The target is an archaeal peptidyl-tRNA hydrolase.

Target sequence: MNSADDEIKFVVVVRKDLGMGVGKIAGQVGHACSTVVWENPDRVANWFKYGNQKKAILKVQSESELIEIIKKAQAYGIITTIIRDAGKTQIEPNTMTCCGFGPDYSTKLDRLTGHLKLL

Starting nanobody binder, numbered sequentially along the chain: EVQLVESGGGLVQPGGSLRLSCAASGRTSNIESMAWFRQAPGQEREFVAGIDLLFGNTLYADSVRGRFTNSRDNSKNTLYLQMNSLRAEDTAVYYCAATFTLLSTEEQFRSNMRYWGQGTLVTVSS

Predicted structure:
Amino acid sequence: MNSADDEIKFVVVVRKDLGMGVGKIAGQVGHACSTVVWENPDRVANWFKYGNQKKAILKVQSESELIEIIKKAQAYGIITTIIRDAGKTQIEPNTMTCCGFGPDYSTKLDRLTGHLKLL
Amino acid sequence: EVQLVESGGGLVQPGGSLRLSCAASGRTSNIESMAWFRQAPGQEREFVAGIDLLFGNTLYADSVRGRFTNSRDNSKNTLYLQMNSLRAEDTAVYYCAATFTLLSTEEQFRSNMRYWGQGTLVTVSS
């Protein structure tokens, strides 16, 4: 199933086009991580045990770009955690701000997000 | 929080139809996936049908495929389960469930539901 070098990671893709400040981005990424842990503890156990909680934080420049990645993730069976803003600051309520993919094997996630740049 | 309230259960003859409804309230904008489960007396709760709320893709357990249809209204706050060609083995309490994660496989639906309704009883008996 796995190669000896295939690691488990969690990928978060952030909408840079929204112009969020550093603290807001950190908070939204934190929401993605805490949500995936809370929703499926068994899944994250392997990420903790074998993956060292490895994370990659990437960026896109539009909602449509992010949605295309989410559609591909669904086709690949990769769990997706969508984070939407509550509407208390800077941007409209329910705006998709970032999305977490996995945790899953790095080779599988790279097929999905390997073309994206680091935040 | 999210609250889910099922309705539409009742007594129906074999071969009949029922339509279940699940009204969602609270933090409904965060819901990304919803599903129907059922539990017969003495049995474990089992997956019936799922839907993602972003793309509208639906998934059905083999036991109900072709007979049940999962759908939602335009407001996206109400999930429906149209049940046709009902059989005695469909007798169960039916539960609506929701989660904030976008899901795509039956195993993911079974493992990732966060919020649950109280259930509505469907009895199929002659």

All structures and binding effects here are computed by a model, not measured.

## Design 1: Q108E

What does Q108E do in the binder's CDR3 loop? Computed binding goes down sharply, and the starting sequence remains the working design. Gln108 hydrogen-bonds to the backbone of target Gly77 and rests against Ile79. With glutamate, the model cannot place the binder reliably, perhaps because a charge replaces an amide that can donate a hydrogen bond.

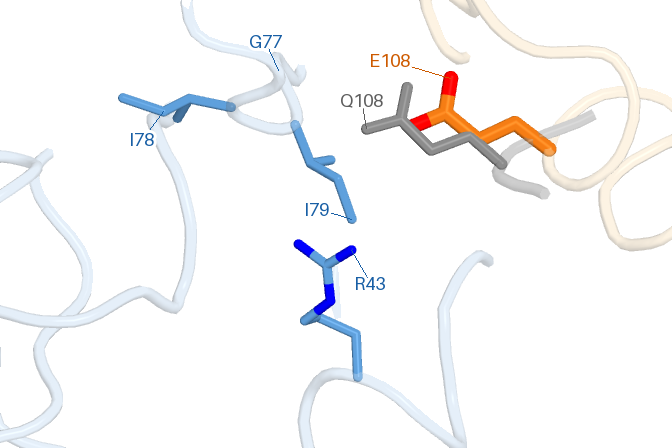
Q108E near target Arg43, Gly77 and Ile79, with the old side chain gray, the new one orange and target residues blue. Each close-up shows one of several predicted models, with close polar atoms joined by dashes; a bond that most other predictions lack is treated as absent in the text.

## Design 2: S104A

How does S104A, also in CDR3, fare? It comes out far ahead in the prediction and becomes the working design. Ser104 touches target Gln74 and hydrogen-bonds to its backbone; alanine gives up that bond but lies against both Gln74 and Gly77. Elsewhere, binder Leu54 reaches target Ile70, while binder Asn112 loses its bond to target Asn40. A small nonpolar group seems to suit this helix end better than a hydroxyl.

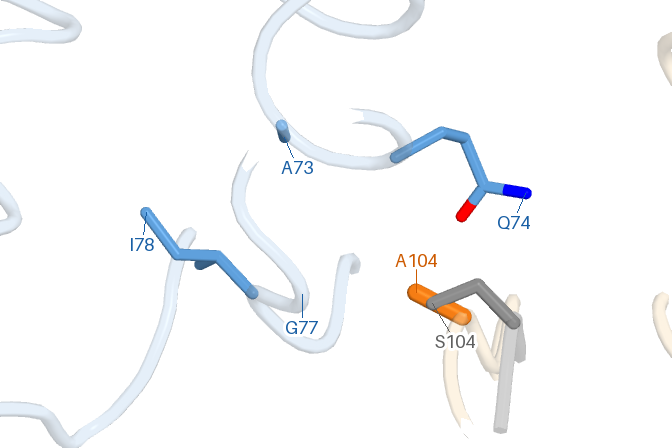
S104A beside target Ala73, Gln74 and Gly77.

## Design 3: Q108W

What follows from Q108W? Computed binding drops steeply, so the glutamine stays. Tryptophan contacts target Arg43 and Ile79 but lacks the hydrogen bond to Gly77, and binder Ala104 also loses touch with Gly77. Binder Thr101 and Leu102 gain contacts with target Ile79 and Ile82 respectively, which apparently cannot compensate.

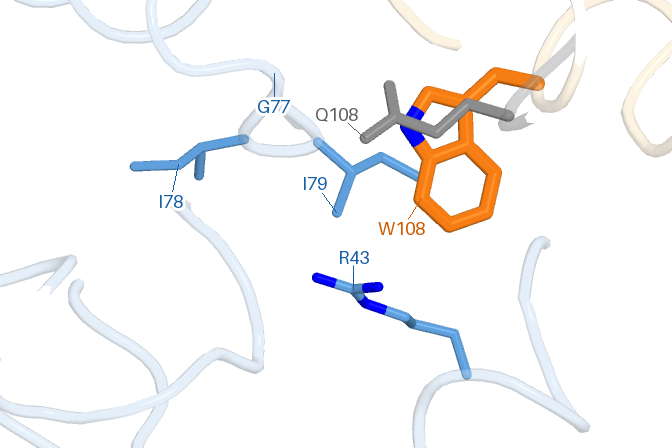
Q108W with target Arg43, Gly77 and Ile79.

## Design 4: T99I/L102M

How do the CDR3 swaps T99I/L102M work together? Computed binding goes up, and both enter the working design. Ile99 settles against target Glu39, which threonine only grazes. Met102 keeps leucine's contacts with target Gln74 and Thr80, including the backbone-to-backbone hydrogen bond with Thr80, and extends to Ile70.

Binder Phe100 and Thr101 gain hydrogen bonds to target Glu39 and Asn40 respectively, while binder Asp52 loses its bond to Gln74 and binder Arg114 its salt bridge to Glu39. Closer nonpolar packing may explain the gain, but neither swap can be credited alone.

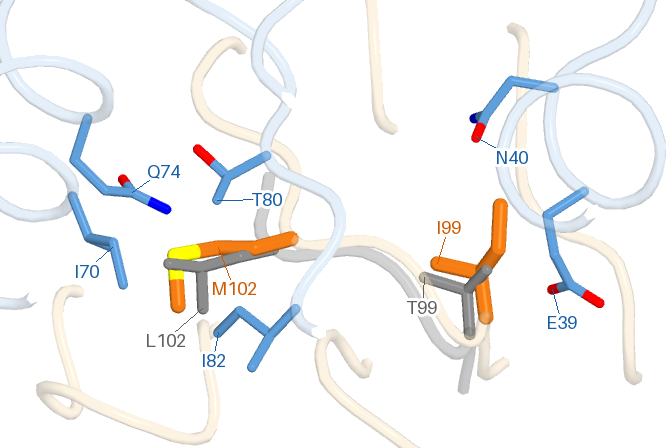
T99I/L102M among target Glu39, Ile70, Gln74 and Thr80.

## Design 5: Q108N

What about Q108N, which shortens the side chain by one carbon? This design falls far behind in the prediction, with no dependable bound structure, and is dropped. Asparagine keeps the amide but may not reach target Gly77. Alongside the glutamate and tryptophan results, this suggests that both glutamine's length and its neutral amide matter.

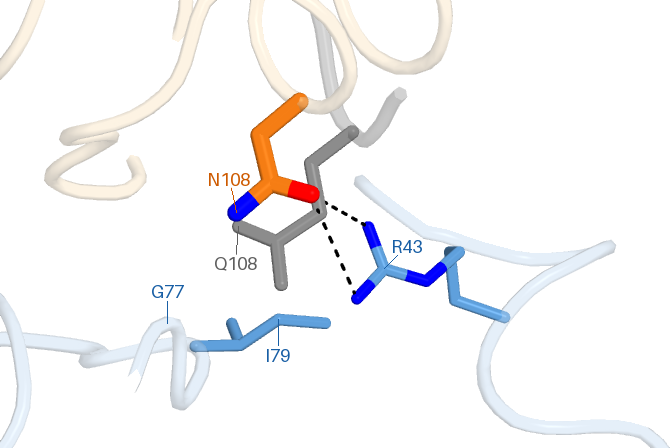
Q108N near target Arg43, Gly77 and Ile79.

## Design 6: F55P

What is the effect of F55P in CDR2? Computed binding goes down heavily, and Phe55 is retained. Its ring lies on a target helix, against Ile67, Ile70 and Lys71. The proline variant has no trustworthy placement; it probably gives up that nonpolar cover and may also distort the loop.

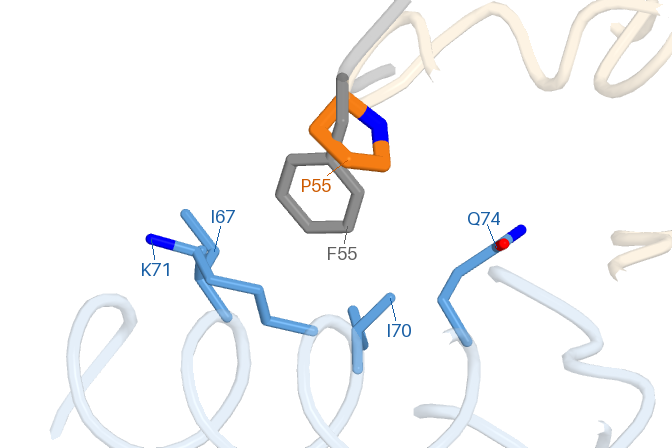
F55P, laid onto the earlier design's pose, by target Ile67, Ile70 and Lys71.

## Design 7: D52T/A104V

Where does D52T/A104V, spanning CDR2 and CDR3, land? It comes out behind in the prediction, and neither swap is kept. Thr52, like aspartate, only brushes target Gln74, and Val104 touches Gln74 and Gly77 just as alanine does. However, binder Leu103 loses its backbone hydrogen bond to Gln74. The bulkier valine may nudge the loop away, though the two swaps cannot be separated.

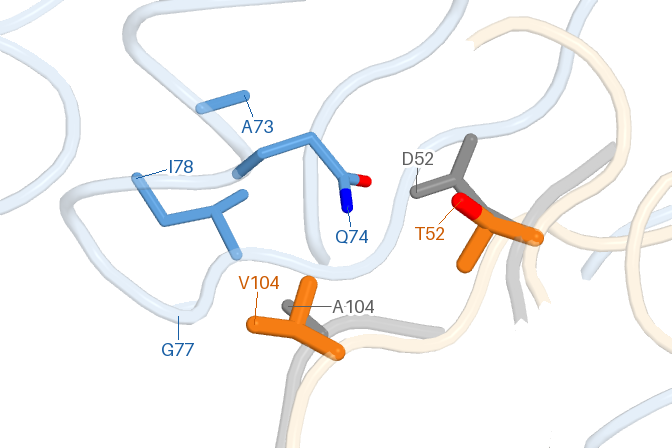
D52T/A104V around target Ala73, Gln74 and Gly77.

## Design 8: Y115W

What does Y115W bring to the end of CDR3? Computed binding stays about level, and the working design keeps tyrosine. Tyr115 leans on target Glu39 and hydrogen-bonds to it, whereas tryptophan hardly reaches it. Binder Asn112 gains a contact with target Asn40, so either the changes offset each other or the tyrosine's bond contributes little.

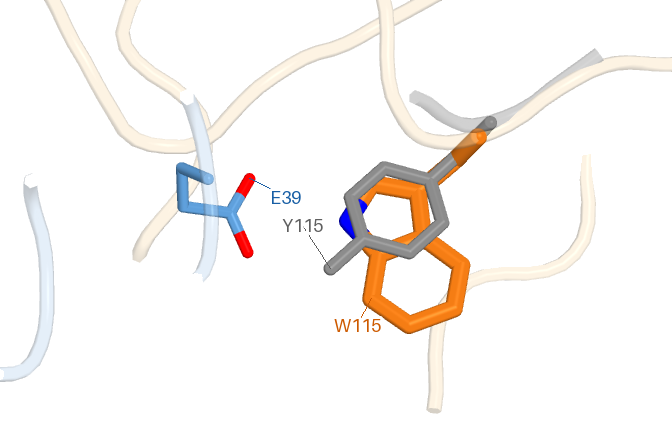
Y115W next to target Glu39.

## Design 9: E107W

How does the complex respond to E107W in CDR3? The prediction is essentially unchanged, so the swap is not adopted. Glu107 has no consistent contact with the target. Trp107 makes a backbone hydrogen bond to target Arg43, and binder Asp52 regains its bond to Gln74, but neither yields a net benefit. The side chain here seems to matter little.

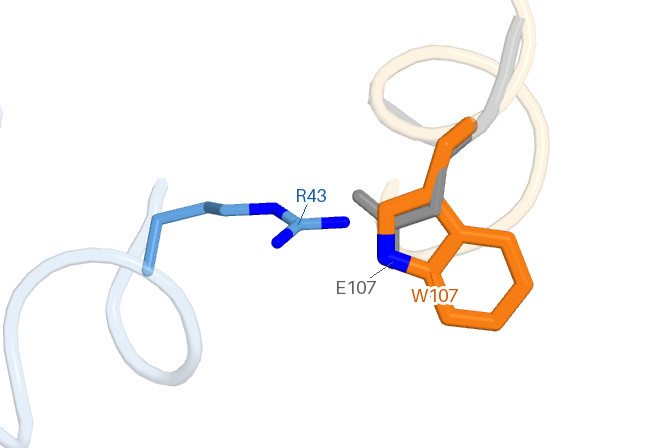
E107W near target Arg43.

## Design 10: F55W

What happens with F55W, a larger aromatic ring? Computed binding falls a long way, and the swap is discarded. The contacts of Phe55 with target Ile67, Ile70 and Lys71 give way to an uncertain binding arrangement. Since proline also does poorly, the site appears to favor phenylalanine's particular size and shape.

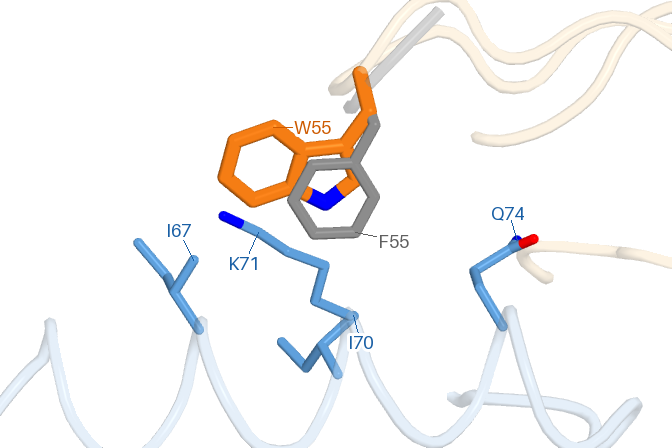
F55W, laid onto the earlier design's pose, by target Ile67, Ile70 and Lys71.

## Design 11: D52N/R114H

How does D52N/R114H compare? Computed binding goes down, leaving the working design as it is. Asn52 hydrogen-bonds to target Gln74, which aspartate scarcely meets. His114 still touches target Trp38 and Glu39 but lacks arginine's bond to the Trp38 backbone, and binder Tyr115 no longer rests on Glu39. Losing a long, positive side chain beside an acidic residue could be the cost, but neither swap is tested alone.

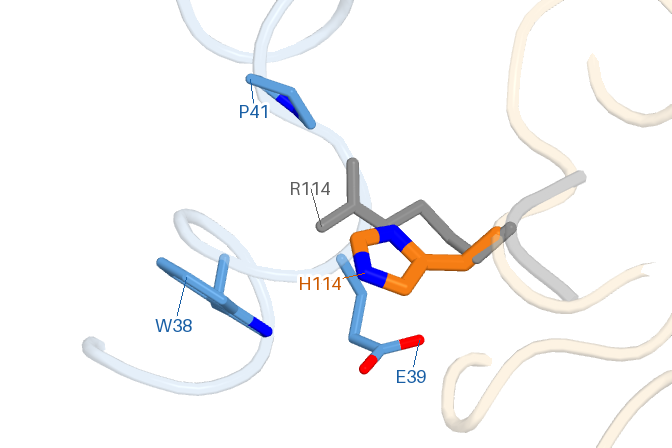
R114H beside target Trp38, Glu39 and Pro41.

## Design 12: L103M

What comes of L103M in CDR3? It finishes well behind in the prediction, so leucine stays. Leu103 sits against target Ile79 while its backbone hydrogen-bonds to Gln74. Methionine is similarly nonpolar, yet the model finds no convincing complex, which suggests that leucine's branched shape matters.

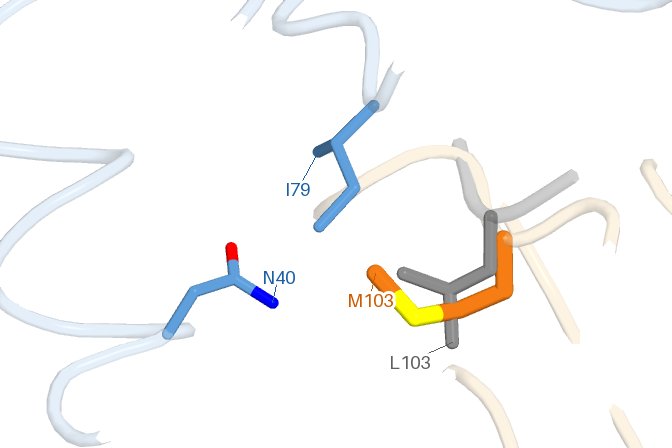
L103M, laid onto the earlier design's pose, near target Asn40 and Ile79.

## Design 13: T101N/E107W

What does the CDR3 pair T101N/E107W do? Computed binding goes down markedly, and the pair is set aside. Thr101 nestles against target Glu39, Asn40 and Thr81 and hydrogen-bonds to Asn40. Asn101 bonds to Asn40 and Thr81 but shifts its packing to Ile79. Binder Met102 stops packing against target Thr80, and binder Asn112 loses a bond to Asn40 that the working design has regained.

Trp107, like glutamate, makes no lasting contact here. Because E107W alone is about neutral, T101N is the likely cause, perhaps through a poorer fit.

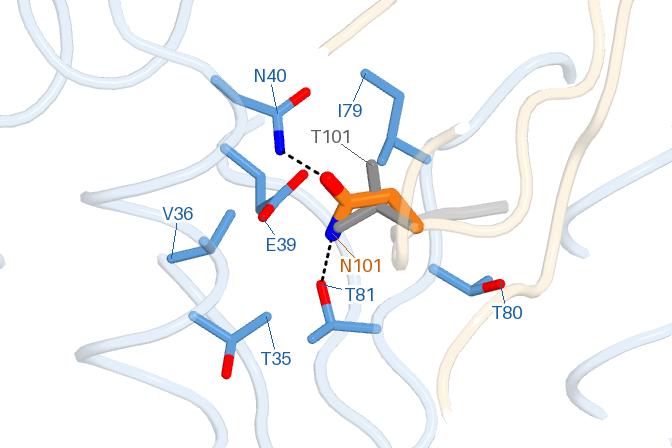
T101N among target Glu39, Asn40, Ile79 and Thr81.

## Design 14: L103Y

How does L103Y turn out? The design trails badly in the prediction and is not carried forward. No reliable structure shows what becomes of leucine's contacts with target Ile79 and Gln74. Tyrosine is bulkier and methionine is unbranched, so both results fit a site that closely matches leucine's shape.

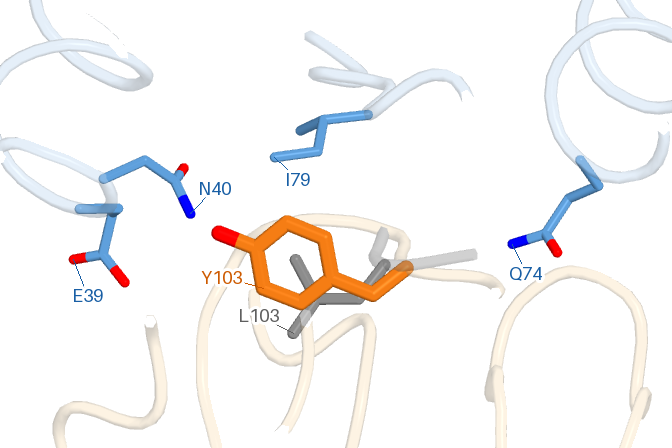
L103Y, laid onto the earlier design's pose, near target Asn40, Gln74 and Ile79.

## Design 15: N112G

What changes when N112G removes a CDR3 side chain? Computed binding goes up, making this the working design. Asparagine's hydrogen bond to target Asn40 disappears, and binder Thr101 stops packing against Asn40. In exchange, the backbones of binder Gly112 and Gln108 hydrogen-bond to target Arg43. Glycine's small size and flexibility may let the loop close around that arginine.

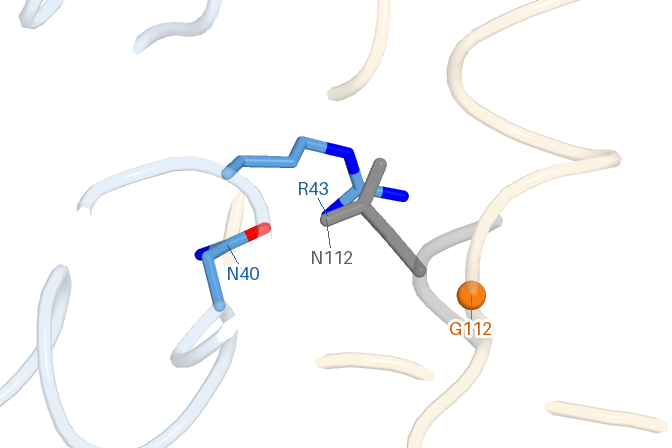
N112G near target Asn40 and Arg43.

## Design 16: N30S/T101I

What is the result of N30S/T101I, in CDR1 and CDR3? It comes out far behind in the prediction, without a credible bound structure, and both swaps are dropped. Asn30 has no regular target contact, whereas Thr101 hydrogen-bonds to target Asn40 and touches Thr81. Isoleucine is larger and lacks the hydroxyl, making it the likelier cause, although N30S is not tested separately.

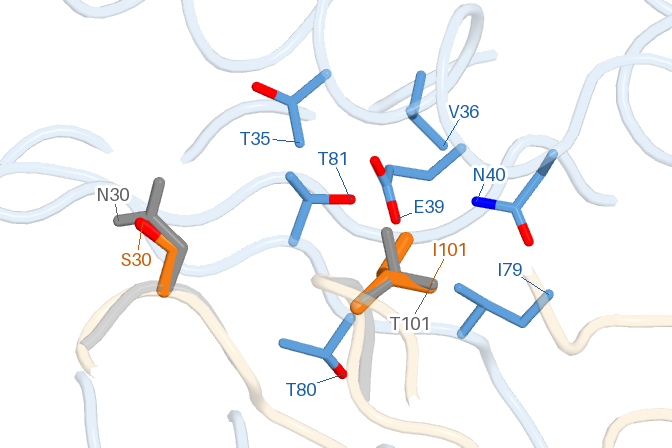
N30S/T101I, laid onto the earlier design's pose, with target Glu39, Asn40 and Thr81.

## Design 17: I99E

What does I99E do near the base of CDR3? Computed binding goes down sharply, and isoleucine remains. Ile99 lies against target Glu39, while the glutamate variant cannot be positioned with confidence. Repulsion between two neighboring negative charges is a plausible reason.

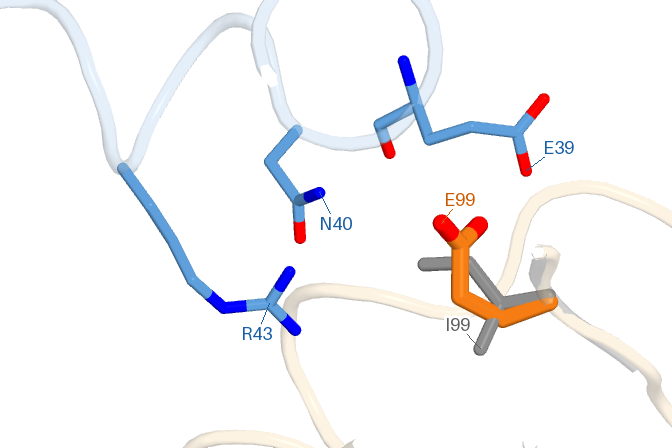
I99E, laid onto the earlier design's pose, near target Glu39, Asn40 and Arg43.

## What the predictions favor

The best design overall is Design 15, carrying T99I/L102M/S104A/N112G. It comes out far ahead of the start in the prediction, with a confidently modelled interface.

Final sequence: EVQLVESGGGLVQPGGSLRLSCAASGRTSNIESMAWFRQAPGQEREFVAGIDLLFGNTLYADSVRGRFTNSRDNSKNTLYLQMNSLRAEDTAVYYCAAIFTMLATEEQFRSGMRYWGQGTLVTVSS

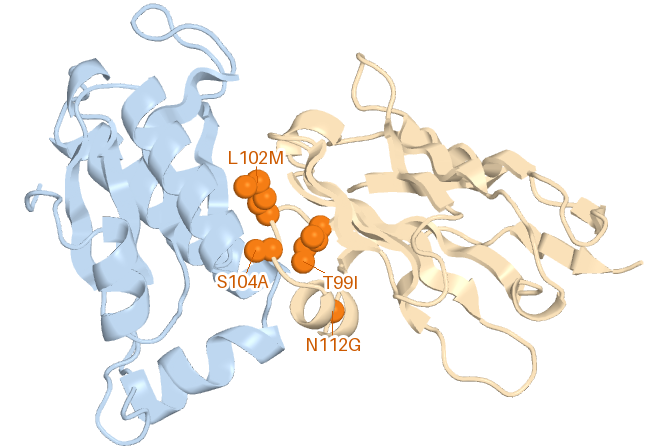
The whole final complex, with the target pale blue, the binder pale orange and side chains that differ from the start as orange spheres.

The predictions favor a closely fitted CDR3. They keep binder Thr101 against target Asn40 and Thr81, Leu103 on target Ile79, and Gln108 bonded to the backbone of target Gly77. Position 104 does best with small, nonpolar alanine, and position 112 with glycine, whose backbone meets target Arg43. Nonpolar Ile99 and Met102 are favored as a pair, the first on target Glu39 and the second reaching Ile70 while pairing backbones with Thr80.

In CDR2, the model prefers Phe55 over target Ile67, Ile70 and Lys71. The best design also retains binder Asp52 by target Gln74, Arg114 by Trp38 and Glu39, and an untested salt bridge from binder Glu32 to target Arg84. Binder positions 107 and 115 tolerate tryptophan without benefit.

The predictions argue against a negative charge at binder positions 99 or 108, and against changing the size or shape of residues 55, 103, 108 and probably 101. A snug fit appears to count for more on this target than added bulk or an extra side-chain hydrogen bond.